The starting design was a 69-residue minibinder of three helices, and it sat with the first two against its target, a carrier domain-containing protein from Actinomycetes.

Target sequence: MTTPDPELVAVLRRHLPELAEDTPIAEDTPLAELGLDSMRAVDLLFDIEDTFGVVLPDEALRADTFTSPAGLRAALDRARSGVSG

Starting design: PLSRERREKIKEVIQVIIKKRREAGEDNEEELMDIAFEIVRMLRRADDEEFERAVEAMLRAIADAEENN

Predicted starting complex, target first:
Amino acid sequence: MTTPDPELVAVLRRHLPELAEDTPIAEDTPLAELGLDSMRAVDLLFDIEDTFGVVLPDEALRADTFTSPAGLRAALDRARSGVSG
Amino acid sequence: PLSRERREKIKEVIQVIIKKRREAGEDNEEELMDIAFEIVRMLRRADDEEFERAVEAMLRAIADAEENN
Repeated sequence: MTTPDPELVAVLRRHLPELAEDTPIAEDTPLAELGLDSMRAVDLLFDIEDTFGVVLPDEALRADTFTSPAGLRAALDRARSGVSG
Repeated sequence: PLSRERREKIKEVIQVIIKKRREAGEDNEEELMDIAFEIVRMLRRADDEEFERAVEAMLRAIADAEENN
């Protein structure tokens, strides 16, 4: 439960190319410390939507959603459940 | 969902805007990320004509700001 979804981790690693493959990504790891910047966050957004077959709602398109894998997973879970607001 | 072509154009617009913000001394990645996502929110809703107008409007605003400085 404290380890992020492996599928989400794989997406994250694709967008953090300076991160060594054996460096763990914990649920609360600040993604900015792993090299996430504004442009990479946009690429990551589109990749998440394609990978998980969702469209993240406007309220999820914020920097704080992309702070850590936990924030992304929470936004993804909400989008996948179909719960609006 | 957005087409690959629109996604690439959105990223191009964002890249230009972020570059100009950094040149103006704005280097807070959290703030830059919020700006980038605002652009995504605006452009992903547009039809083809609205998309082209919005992109042109944003790029024109950047060019006008440069001429006034």

All structures and binding effects here were calculated, and only experiments could confirm them.

The binder's first helix lay along the target's Met39, Val42 and Phe46. Its second helix set Met33 near the target's Ala41 and Ala63, and Phe37 in a hydrophobic patch that included the target's Leu45, Leu61 and Phe66. Around these nonpolar contacts, the binder's Arg7, Lys11, Arg44 and Arg45 formed salt bridges with acidic target residues. Each round applied several changes to the working design, meaning the best binder so far, and they were kept only if the variant came out ahead.

Round 1 combined R7Q, I17V and D34S, and came out level in the prediction. In the first helix, Gln7 still lay against the target's Phe46 but exchanged the salt bridge to its Asp50 for a hydrogen bond. Ser34 lost the hydrogen bond that aspartate had made to the backbone of the target's Ala63, and position 17 stayed off the interface. Neither lost interaction seemed essential.

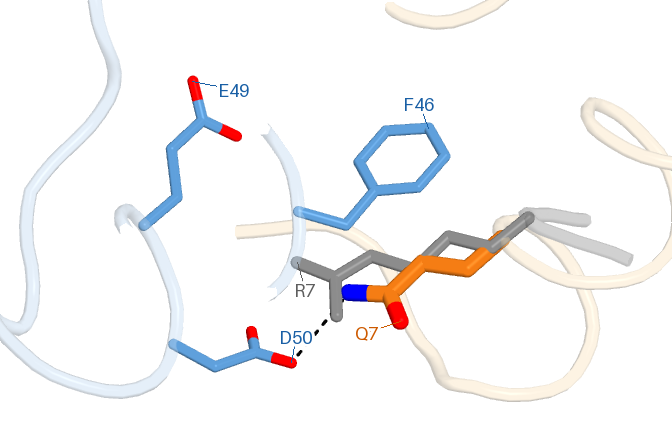
R7Q beside the target's Phe46, Glu49 and Asp50, with the old side chain gray, the new one orange and target residues blue. Throughout, dashed lines are the polar contacts of just the one model drawn; the text goes by what most predictions agree on, which may be fewer bonds.

In round 2, R7I, L32F and R41M also left the prediction about where it was. Ile7 kept the contact with the target's Phe46 without any polar bond, and Phe32, like the leucine, only grazed the target's Ser38. Met41 rested on the target's Asp58 and Leu61 but lacked arginine's hydrogen bond to the Leu61 backbone. Nonpolar contact was apparently enough at positions 7 and 41.

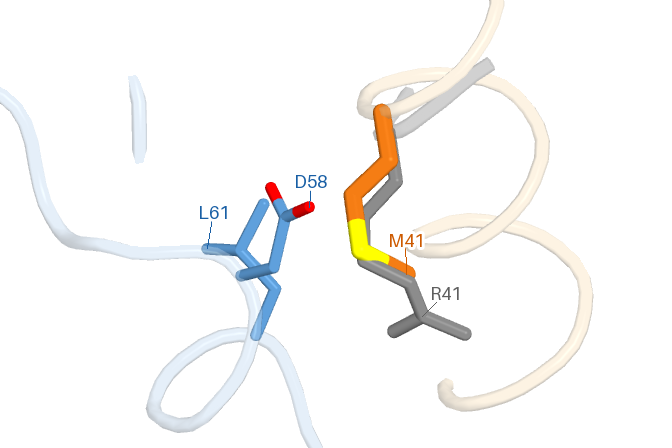
R41M with the target's Asp58 and Leu61.

Round 3 tried I10L, R22F and L32M, and the prediction was a tie. Ile10 had brushed the target's Phe46 and Arg22 its Ser38, and their replacements made no lasting contact. Met32 remained at the fringe. These positions probably had little to lose.

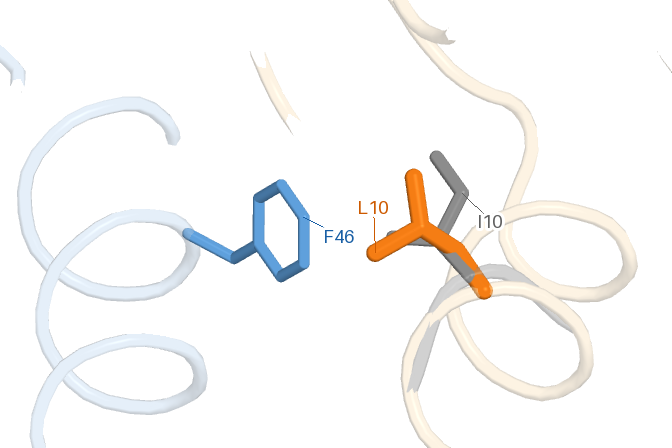
I10L near the target's Phe46.

With R7W, L32V and M33S, round 4 came out behind in the prediction. Met33 had stretched across the target's Asp37, Ser38, Ala41 and Ala63, whereas the short serine only hydrogen-bonded to Ser38, which the binder's Val32 now also met. Trp7 reached the target's Leu45 but gave up the salt bridge, and the binder's Leu2 and Val40 lost the target's Phe46. Either the missing methionine or the bulky tryptophan could have been responsible.

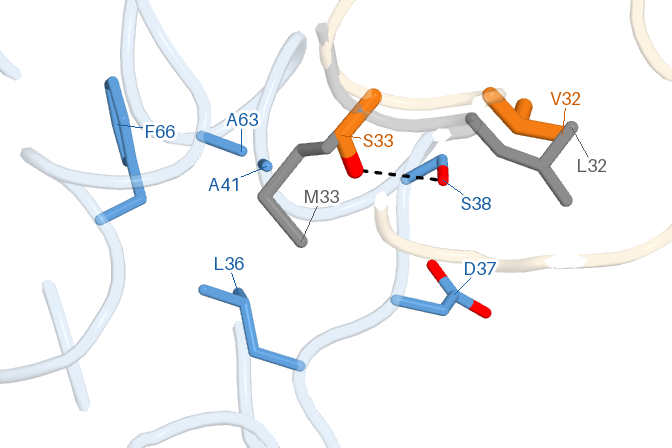
M33S and L32V among the target's Asp37, Ser38, Ala41 and Ala63.

Round 5 made I14L, V40I and R41K, which came out ahead in the prediction and were carried forward. Leu14 kept the target's Met39 and Val42 as partners. In the second helix, position 40 shifted from the target's Phe46 and Leu61 to its Val42, while Lys41 stayed on the target's Asp58 and Leu61 without the backbone hydrogen bond. Elsewhere, the binder's Arg7 gained a salt bridge to the target's Glu49 and Ile18 reached the target's Met39, although Phe37 lost the target's Ala41 and Val42. These conservative changes may have refined the fit, but none could be credited alone.

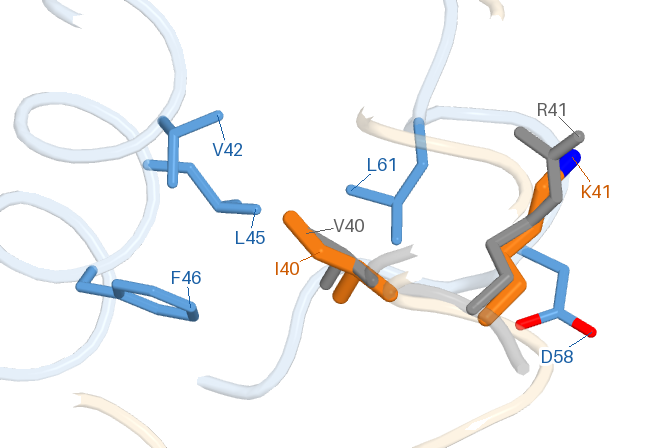
V40I and R41K facing the target's Val42, Phe46, Asp58 and Leu61.

Round 6 brought E29A, L32I, F37Y and R44V, and fell far behind the new working design in the prediction. Ala29 could not reproduce glutamate's hydrogen bonds to the target's Ser38. Val44 lost arginine's salt bridges to the target's Glu49 and Asp58, along with its bond to the Leu56 backbone. Tyr37 kept the ring's contacts but carried a hydroxyl into largely nonpolar surroundings, and Ile32 stayed marginal. Both the lost polar bonds and the hydroxyl were plausible costs.

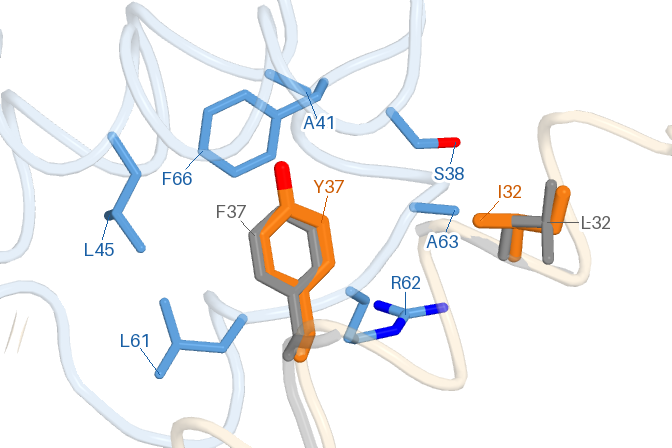
F37Y and L32I with the target's Ser38, Leu45, Leu61, Ala63 and Phe66.

R7Q, L14I, R22H and E38D made up round 7, which finished even in the prediction. Gln7 replaced salt bridges to the target's Glu49 and Asp50 with a hydrogen bond to the latter. Ile14 held the target's Val42 but not its Met39, His22 dropped a hydrogen bond to the target's Ser38, and binder position 38 had no steady partner. The tolerated return to isoleucine suggested that Leu14 alone did not explain the earlier gain.

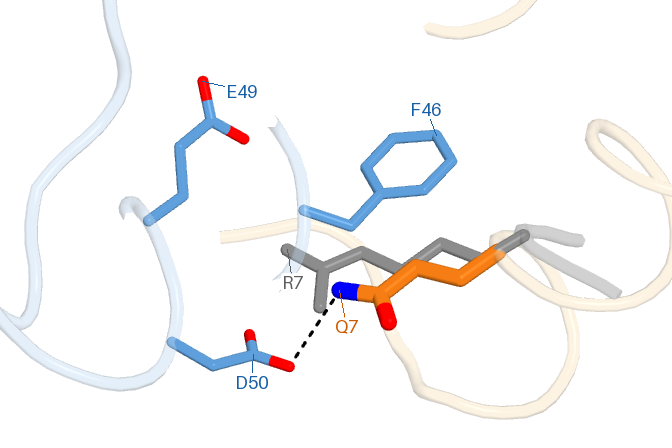
R7Q next to the target's Phe46, Glu49 and Asp50.

In round 8, I18L, M33E and F37A put the variant behind in the prediction. Phe37 had touched the target's Leu45, Leu61, Arg62 and Phe66, of which alanine reached only Leu61. Glu33 lost the target's Leu36 and Asp37 and placed a charge beside its Ala41 and Ala63. Leu18 moved from the target's Met39 to Ser38. Thinner hydrophobic contact along the second helix was the likeliest cause.

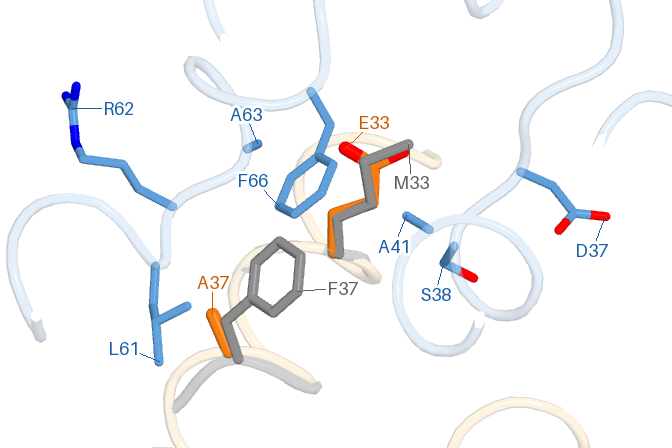
M33E and F37A opposite the target's Asp37, Ala41, Leu61, Ala63 and Phe66.

Round 9 introduced R7W, E29H and E30Y, and it too came out behind in the prediction. Trp7 lay on the target's Leu45 and Phe46 with no bond to the nearby acids. His29 stayed by the target's Asp37 but lost the hydrogen bonds to its Ser38, while Tyr30 settled more fully on the target's Ala63. The added aromatic surface apparently did not offset what was lost or disturbed.

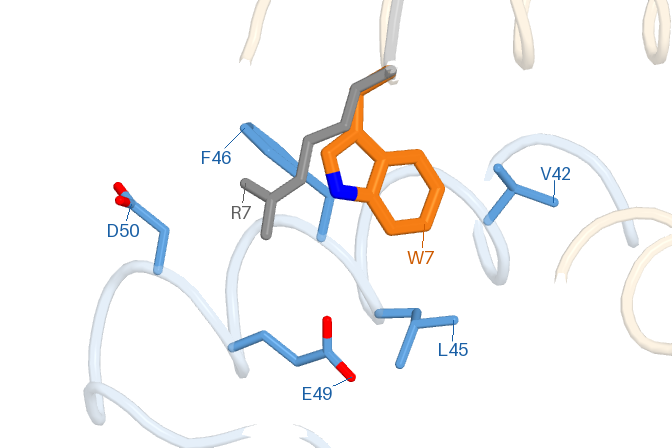
R7W with the target's Leu45, Phe46, Glu49 and Asp50.

For I18K, R22Q and E29L in round 10, the prediction was essentially unchanged. Gln22 and Leu29 both gave up hydrogen bonds to the target's Ser38, though the leucine still covered that residue and its neighbour Asp37. Lys18 left the target's Met39 to form a salt bridge with Asp37. The hydrogen bonds thus looked replaceable, perhaps because the new contacts compensated.

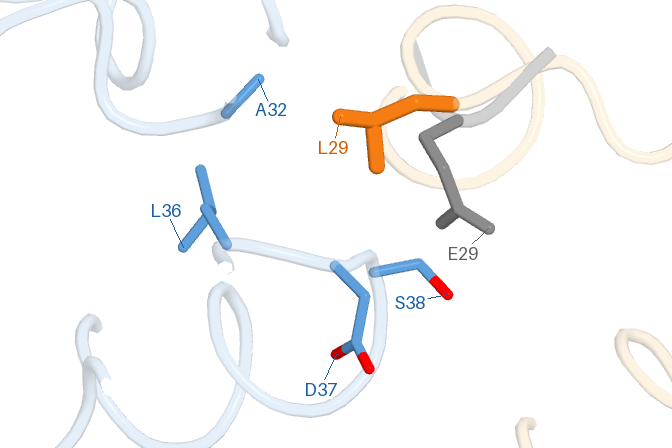
E29L beside the target's Ala32, Leu36, Asp37 and Ser38.

Round 11 joined L14E, E30D, M33A and F37H, and landed behind in the prediction. Glu14 lost the target's Val42, Ala33 retained only the target's Ser38, and the smaller, more polar His37 no longer reached the target's Leu45. Asp30 made fuller contact with the target's Ala63. The target again seemed to prefer substantial hydrophobic side chains across the middle of the site.

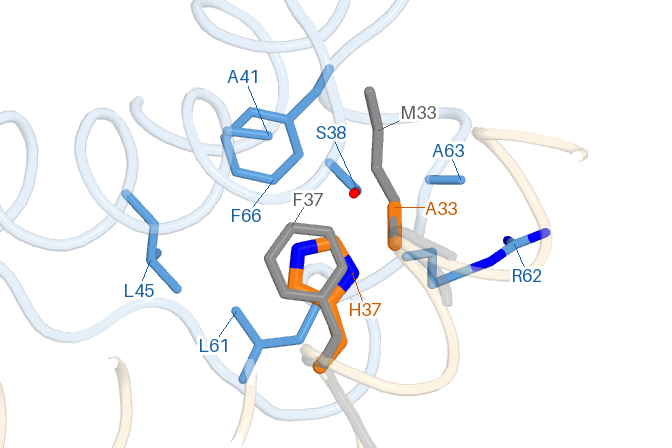
F37H and M33A among the target's Ser38, Ala41, Leu45, Leu61 and Phe66.

E23A, D34S and E67A came out level in the prediction in round 12. Binder positions 23 and 67, in the first and third helices, had no steady target contact before or after. Ser34 again lost the hydrogen bond to the backbone of the target's Ala63, further evidence that this bond contributed little.

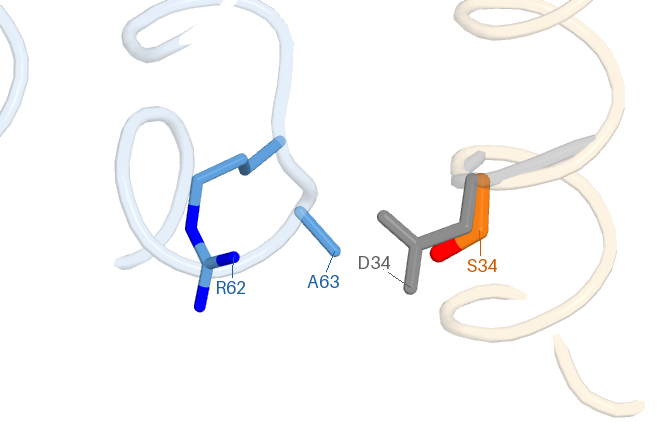
D34S near the target's Arg62 and Ala63.

Round 13 tested L2Q, I18L and F37K, and the prediction placed it far behind. Lys37 hydrogen-bonded to the backbone of the target's Arg62 and Ala63 but abandoned its Leu45 and Leu61. Taking a charged group out of water is costly, and these bonds may not have repaid that cost. Gln2, near the binder's N terminus, also lost leucine's contact with the target's Phe46, while Leu18 kept the target's Met39 and added Ser38.

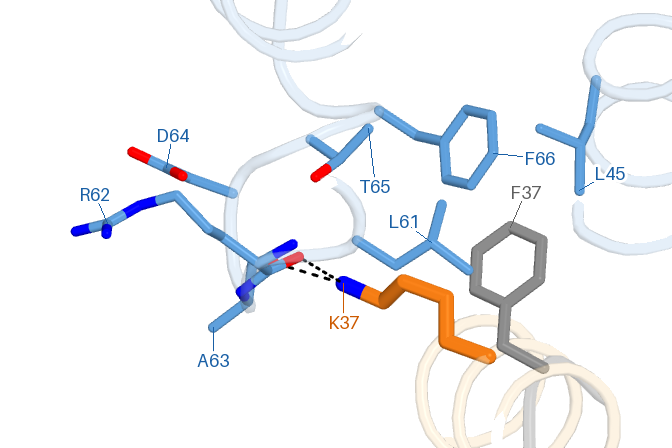
F37K with the target's Leu45, Leu61, Arg62, Ala63 and Phe66.

In round 14, I18E, E29Y, I40H and K41R came out behind by a wide margin in the prediction. Tyr29 spread over the target's Ala32, Leu36 and Asp37 in place of bonding to its Ser38. Glu18 made a hydrogen bond to that serine but set a charge against the target's Met39. His40 left the target's Val42 and put a polar ring among its Leu45, Phe46 and Leu61. These mismatches were likelier causes than Arg41, which restored the starting residue and its backbone hydrogen bond.

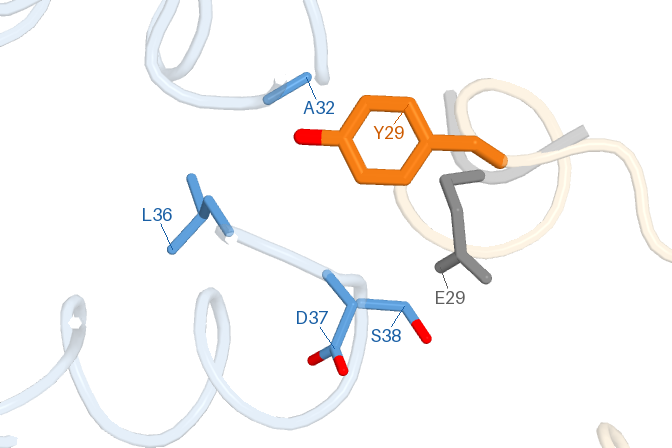
E29Y alongside the target's Ala32, Leu36, Asp37 and Ser38.

Round 15 applied P1S, R7Q, E12D and D27H, and the variant came out ahead in the prediction, becoming the working design. Ser1 made less contact with the target's Val55 than proline had, and Gln7 again traded salt bridges for a hydrogen bond to the target's Asp50. Binder positions 12 and 27 stayed off the interface. Meanwhile Ile10 gained the target's Phe46 and Ile40 its Leu45 and Phe46, though Ile18 lost its Met39. Better coverage of Phe46 may have helped, but R7Q had also appeared in level rounds, and the contacts did not fully explain the gain.

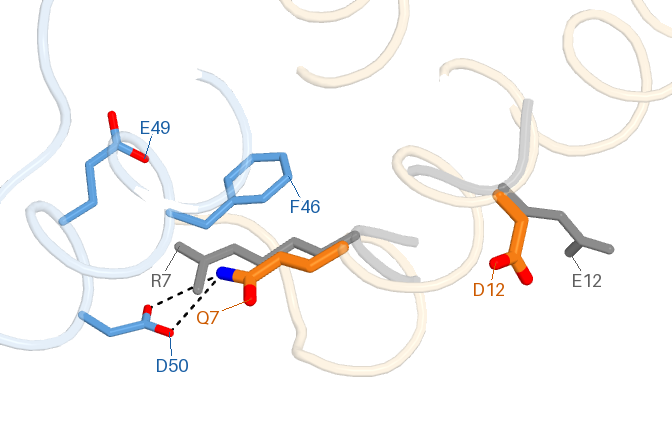
R7Q and E12D, shown with the target's Phe46, Glu49 and Asp50.

Round 16, with E30G, D34T and E66A, matched that working design in the prediction. Gly30 and Thr34 only skimmed the target's Ala63, where glutamate had rested and aspartate had bonded to the backbone. Binder position 66 remained out of contact. This edge of the interface appeared forgiving.

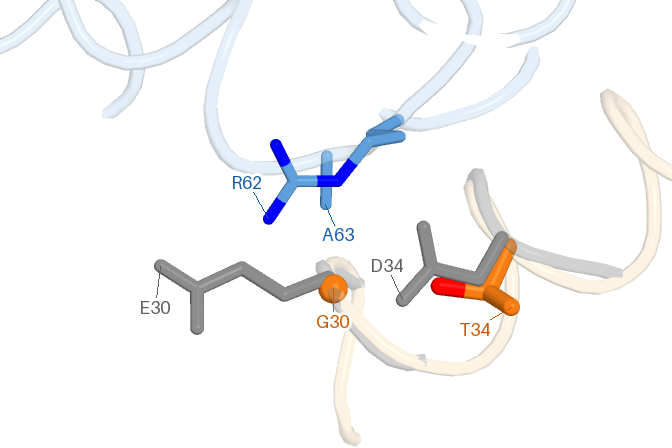
D34T and E30G by the target's Arg62 and Ala63.

Q15Y, I40F and R45D left round 17 far behind in the prediction. Asp45 lost arginine's salt bridge to the target's Asp58, and its negative charge would be expected to repel that residue. Phe40 exchanged the target's Val42 for its Leu61, while the binder's Leu2 and Ile10 lost the target's Phe46 and Gln7 lost its hydrogen bond. The large ring may have crowded the first helix. Tyr15 stayed on the target's Met39, as glutamine had.

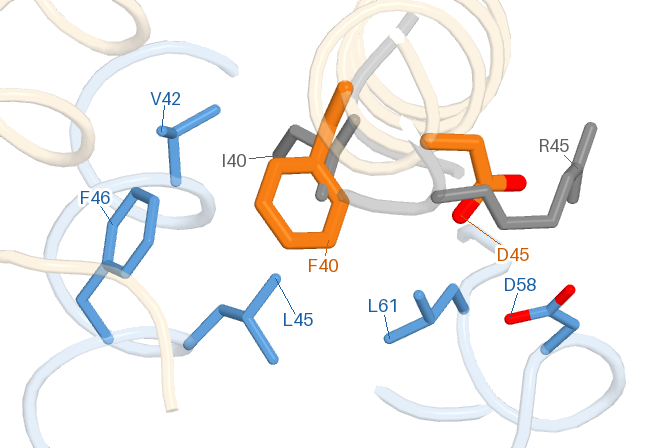
I40F and R45D facing the target's Val42, Phe46, Asp58 and Leu61.

The best design overall came from round 15, with I14L, V40I and R41K followed by P1S, R7Q, E12D and D27H. It came out ahead of the start in the prediction, and its interface was modelled with confidence.

Final design: SLSRERQEKIKDVLQVIIKKRREAGEHNEEELMDIAFEIIKMLRRADDEEFERAVEAMLRAIADAEENN

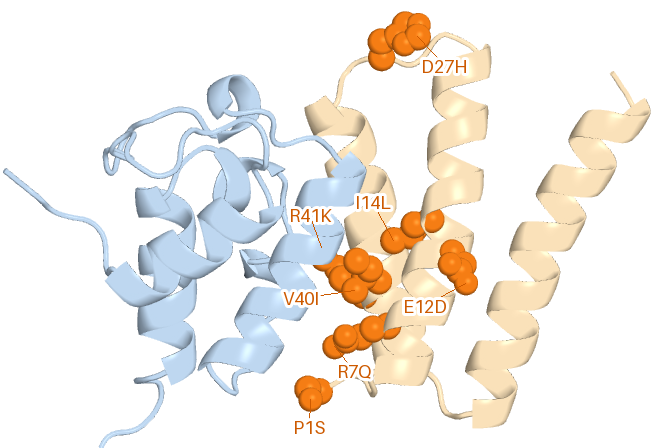
The final complex, with the target pale blue, the binder pale orange and side chains that differ from the start as orange spheres.

Because changes always came in groups, the lessons for single positions remained inferences. The predictions favored a hydrophobic centre on the binder: phenylalanine at 37 against the target's Leu45, Leu61 and Phe66, methionine at 33 across its Ala41 and Ala63, and medium aliphatic side chains at 14 and 40 over its Met39, Val42 and Phe46. Around that centre, they favored keeping the binder's Lys11, Arg44 and Arg45 positive, opposite the target's Asp43, Glu49 and Asp58. Binder position 7 accepted glutamine, arginine or isoleucine, position 41 a long flexible side chain, and position 29 glutamate or, in one combination, leucine. Positions 22 and 34 were tolerant.

The things to avoid were those found only in variants predicted to be behind, chiefly replacing the binder's Met33 or Phe37, putting rings at 7, 29 or 40, setting acidic groups against the target's nonpolar surface, and removing the positive charge at 44 or 45.